Target, the bacterial flagellar protein FlbD: MIMLTKFNSKTNKKGEFVLNAEIIESIEETPDTVVTLTNGKKLIVEEPMEEIVKRTIKYRRALHQN

Starting design, an 89-residue minibinder: QSLAEELKSALFLFIDRYPHILAPLGVDKEPIRRAESPSDALRVENILRRQILRQARRAAKKGDEAARRRYETLDTILQIFIQDVLEDQ

The site on FlbD combined strand residues, including F7, V34, K42 and I44, with two loops, one bearing S9 and K10 and the other T30, P31 and D32. The binder met this surface mainly with its first and fifth helices. All structures and binding changes described here came from computation, and none was measured. Each round altered the binder and was compared with the working design, the best one up to that point.

Round 1 tried R17S/Y18W/R69M/F81Y. R17, in the first helix, had lain against target F7 and formed salt bridges with D32 and E46. Y18 had touched target P31 and hydrogen-bonded to D32, F81 had covered target F7, S9 and I44, and R69 had no lasting partner. The set was expected to reduce affinity greatly. No reliable complex emerged, so the cause could not be assigned, although serine would lack both the charge and the reach of R17.

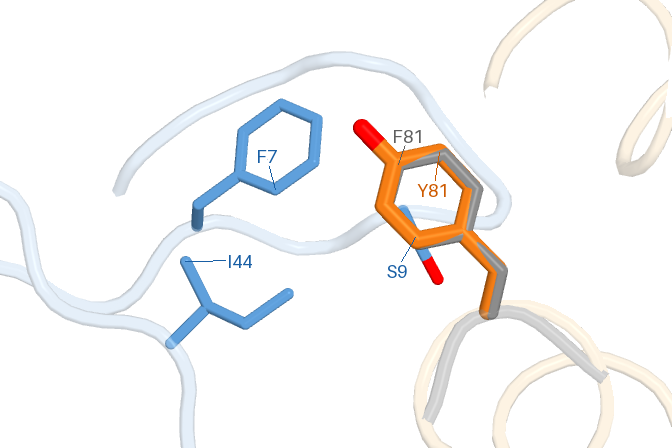
F81Y near target F7, S9 and I44, with the variant laid onto the earlier design's pose, the old side chain gray, the new one orange and target residues blue. Throughout, dashed lines are the polar contacts of just the one model drawn; the description keeps to bonds found in a majority of the models.

Round 2 introduced L11I/D16E/R70K/E72R. Of these residues, only R70 in the fifth helix had consistently touched the target, at T30. Affinity was expected to stay about the same. Lysine kept that contact and the other three stayed clear of FlbD, which probably explains the tolerance. The working design was retained.

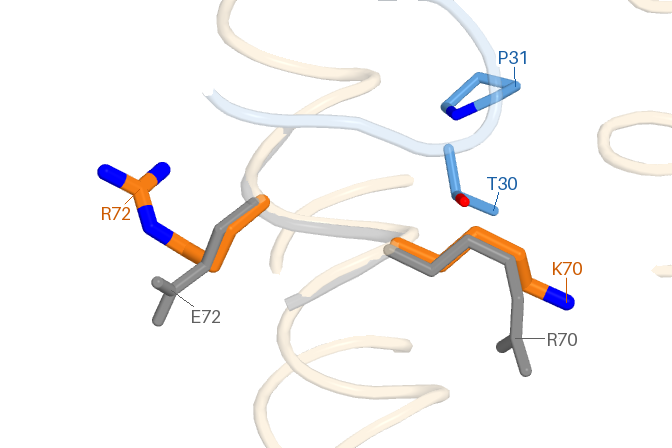
R70K and E72R, with target T30 and P31.

In round 3, E6Y/L13A/R17Q/I21V altered the first two helices. E6 had paired with target K10, L13 had rested on target S9 and N12, R17 had bridged target D32 and E46, and I21 had grazed target P31. A large reduction in affinity was expected. The binder could not be placed with any certainty, plausibly because charge pairs and leucine packing were removed together.

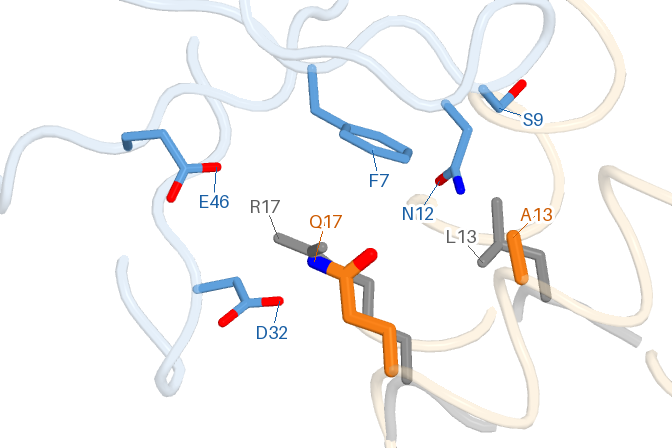
R17Q and L13A, with target F7, S9, N12, D32 and E46.

Round 4 tested F81Y/E87K in the fifth helix, where F81 had covered target F7, S9 and I44 and E87 had just reached target K41. The pair was expected to reduce affinity. Tyrosine kept the same partners, but K87 came close to target K6 and K41, and binder L13 lost target S9 and N12. Repulsion among the lysines was a likely cost, though the added hydroxyl could also have contributed.

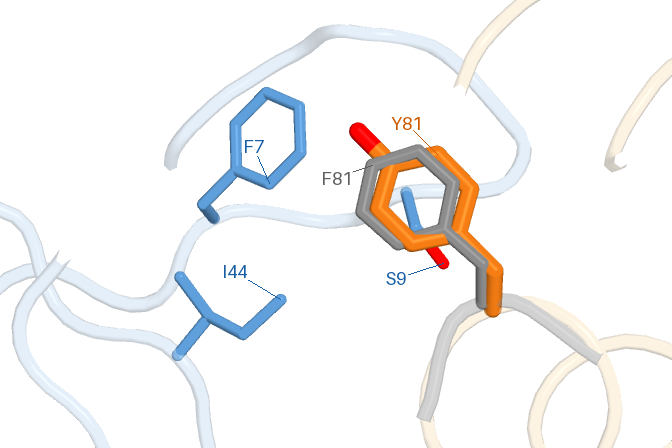
F81Y, with target F7, S9 and I44.

Round 5 combined E6D/R70M, at residues that had paired with target K10 and leaned on target T30, respectively. Together they were expected to enhance affinity, and the variant became the working design. Both contacts survived, while binder T73 lost its hydrogen bond to target E28. Uncharged methionine may suit the threonine's methyl group, but the contacts did not explain the gain or show which substitution supplied it.

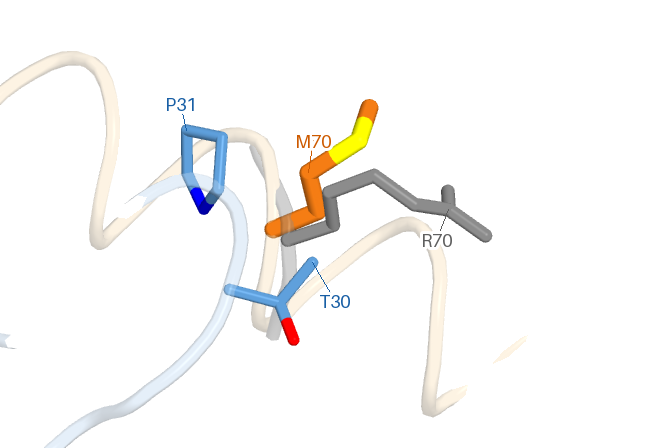
R70M, with target T30 and P31.

L74V/F81V followed in round 6. L74 had sat against target P31, and F81 had touched target F7, S9 and I44, with a backbone hydrogen bond to S9. Affinity was expected to fall sharply. V74 still reached P31, but V81 kept only its packing against S9, and binder L13 and D84 each lost an interaction with that serine. Valine was probably too small to cover the nonpolar patch of F7 and I44.

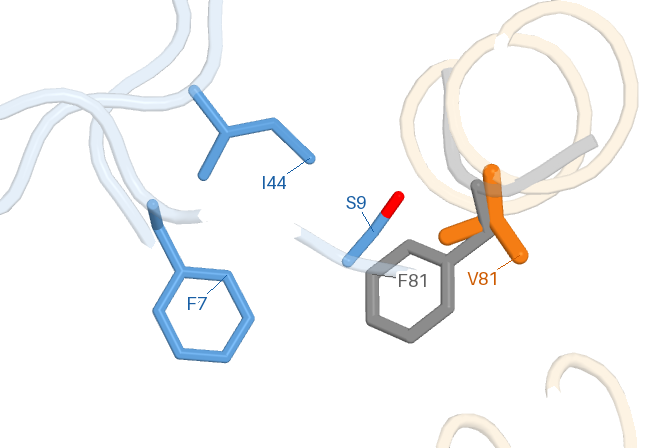
F81V, with target F7, S9 and I44.

Round 7 made one substitution, A67E, at a fifth-helix position with no regular target contact. It was expected to enhance affinity and was carried forward. The glutamate did not engage FlbD either, although binder T73 now touched target V34. Any benefit was presumably indirect, perhaps through pairing with nearby arginines on the same helix.

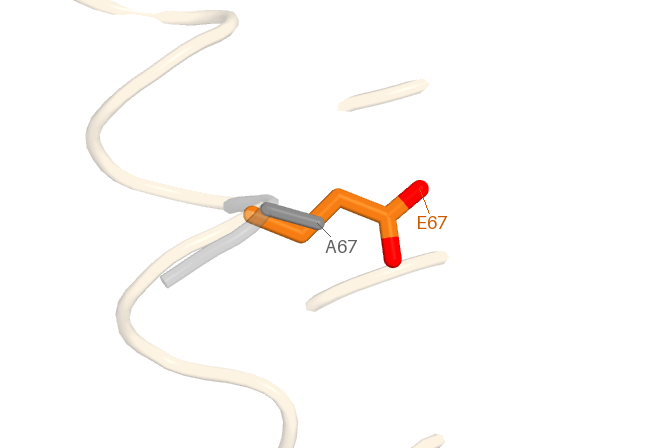
A67E, with no target residue close enough to be drawn.

Round 8 examined T76Y, whose threonine had lain against target K42. This substitution alone was expected to reduce affinity greatly. Tyrosine still met K42, but neighboring binder I77 lost contact with target D32. The bulky ring may have disturbed the seating of the helix.

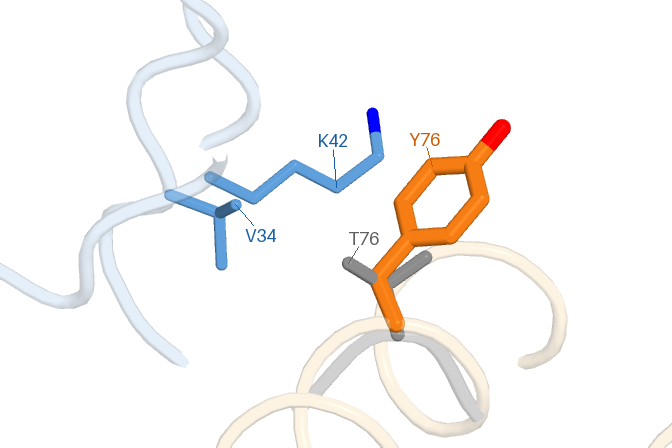
T76Y, with target V34 and K42.

Round 9 brought I21V/V27I/S39K/T73N. I21 had touched target P31, T73 had rested against target E28, T30, P31 and V34, and the other two had no persistent partners. Enhanced affinity was expected, and all four entered the working design. N73 kept E28 and V34 and hydrogen-bonded to the backbone of target T30 and D32. V21 still touched P31, which binder M70 now reached too. An amide can both donate and accept hydrogen bonds, suiting it to an exposed loop backbone, so N73 was a plausible source of the gain, though it was never tested alone.

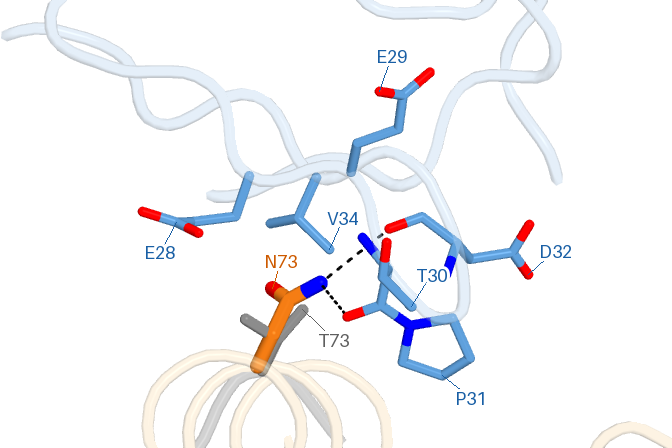
T73N, with target E28, E29, T30, P31, D32 and V34.

Round 10 tried R69T/L74I. By then R69 had a salt bridge with target E28, while L74 lay against target P31. A steep drop in affinity was expected. T69 scarcely reached E28, and although I74 kept P31, binder M70 lost that proline and N73 lost target E28 and V34. The missing charge pair, or isoleucine's branching near the backbone, may have loosened the hold on this loop.

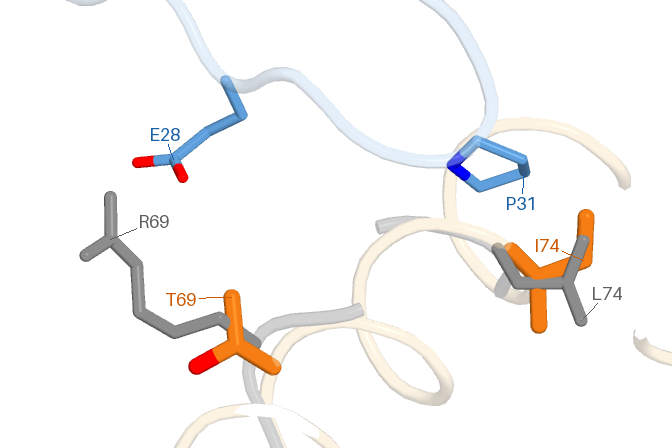
L74I and R69T, with target E28 and P31.

In round 11, L13Q/V85I replaced a leucine lying on target S9 and N12 and a valine touching target K10. The variant was expected to reduce affinity. I85 preserved its contact, but Q13 kept only N12, and binder V21 left target P31. Polar glutamine perhaps fitted this spot less snugly than leucine.

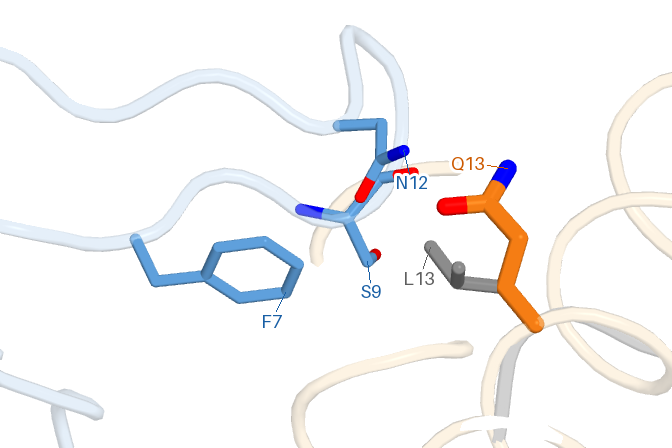
L13Q, with target F7, S9 and N12.

Round 12 tested L13V/R17K/L74V/I80F. L13 had touched target S9 and N12, R17 target F7, D32 and E46, and L74 target P31, while I80 had spanned target V34, K42, L43 and I44. Affinity was expected to be greatly reduced, and no dependable binding arrangement was found. Two shortened side chains, a larger ring at position 80 and the loss of arginine's forked head could each have contributed.

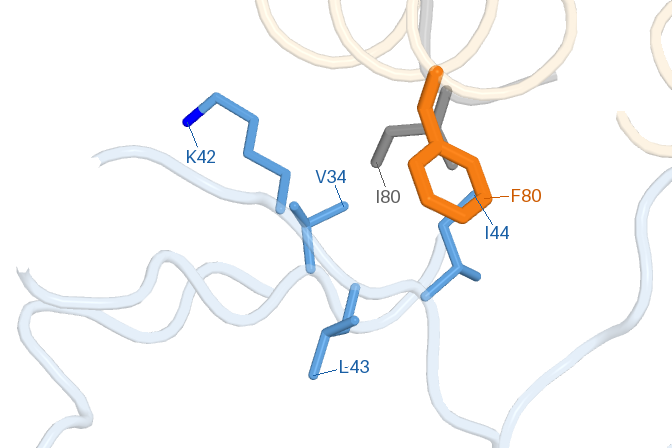
I80F, with target V34, K42, L43 and I44.

Round 13 introduced L74F/T76G/I77L/Q89M. L74 had met target P31, T76 target K42, and I77 target P31, D32, V34 and I44, whereas Q89 had no stable contact. The combination was expected to reduce affinity markedly. F74 stayed on P31, but G76 lost its partner and L77 kept only I44. Binder R17, V21 and M70 also lost contacts, despite gains elsewhere such as a salt bridge from binder E87 to target K41. Isoleucine's shape probably mattered here, and glycine may have weakened the helix.

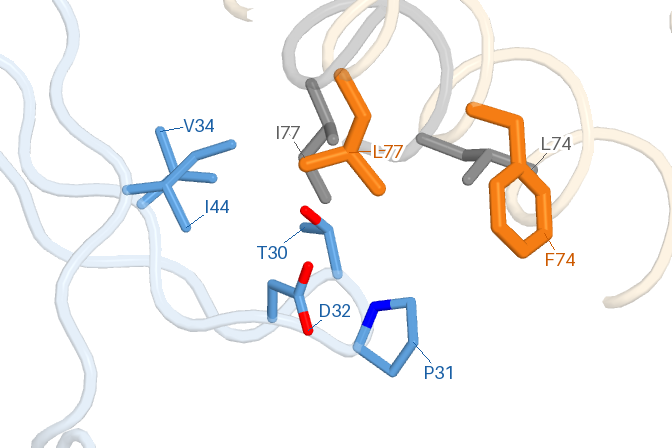
I77L and L74F, with target T30, P31, D32, V34 and I44.

L13V/R17K/R69M/N73K made up round 14. L13 had lain on target S9 and N12, R17 and R69 had paired with target D32, E46 and E28, and N73 had bonded to the target's loop backbone. Much lower affinity was expected. The prediction settled on no trustworthy complex, possibly because several polar anchors changed at once.

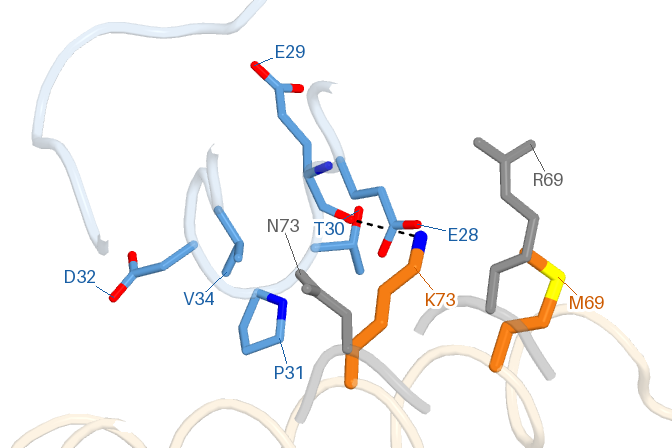
N73K and R69M, with target E28, E29, T30, P31, D32 and V34.

Round 15 isolated D16E, at a first-helix residue that had not regularly touched FlbD. Affinity was expected to remain essentially unchanged. The longer acid also found no partner, consistent with a position outside the interface, and it was not adopted.

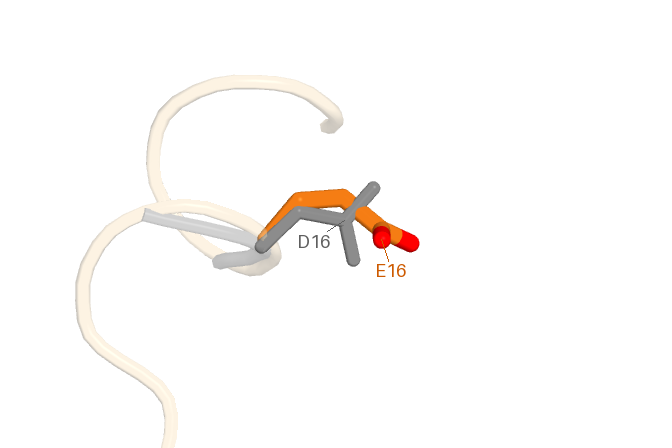
D16E, with no target residue close enough to be drawn.

Round 16 tested R17W, replacing the arginine that lay on target F7 and bridged D32 and E46. It was expected to reduce affinity greatly. Tryptophan retained F7 but neither salt bridge, while binder V21 lost target P31 and D84 lost a hydrogen bond to target S9. Packing alone evidently could not replace the charge pairs. Since both lysine variants had also fared badly, albeit alongside other substitutions, arginine's shape may matter as well as its charge.

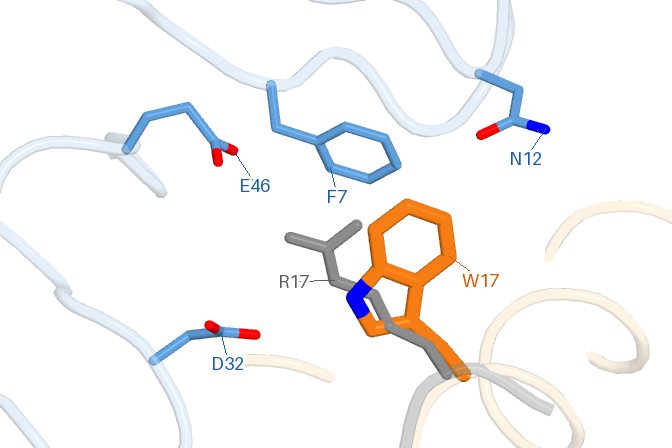
R17W, with target F7, N12, D32 and E46.

The best design overall came from round 9 and carried E6D/I21V/V27I/S39K/A67E/R70M/T73N. Its interface was predicted with confidence, and its affinity was expected to be greatly enhanced over the start.

Final design: QSLAEDLKSALFLFIDRYPHVLAPLGIDKEPIRRAESPKDALRVENILRRQILRQARRAAKKGDEAERRMYENLDTILQIFIQDVLEDQ

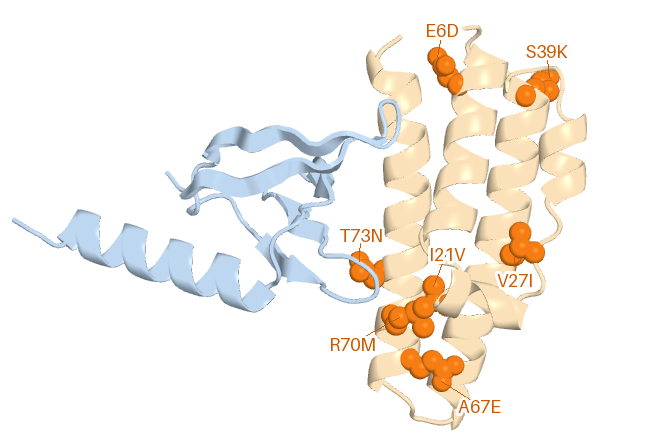
The final complex, with the target pale blue, the binder pale orange and side chains that differ from the start as orange spheres.

Against FlbD, the predictions favored a closely fitted nonpolar center: binder I77 and I80 over target V34 and I44, and a phenylalanine at 81 over target F7 and I44. Around target P31 they favored binder L74, M70 and V21, with Y18 and N73 supplying hydrogen bonds to the loop. Binder L13 suited target S9 and N12, and a modest threonine at 76 suited target K42.

The favored charges complemented the target's own. Binder R17 faced D32 and E46, and R69 faced E28, while the binder's aspartates at 6, 84 and 88 met target K6 and K10. The predictions argued against replacing R17 or putting a bulky ring at 76. Less directly, because those substitutions came in groups, they also disfavored shrinking F81, reshaping the side chains at 13, 74, 77 and 80, and placing a positive charge at 87 beside the target's lysines.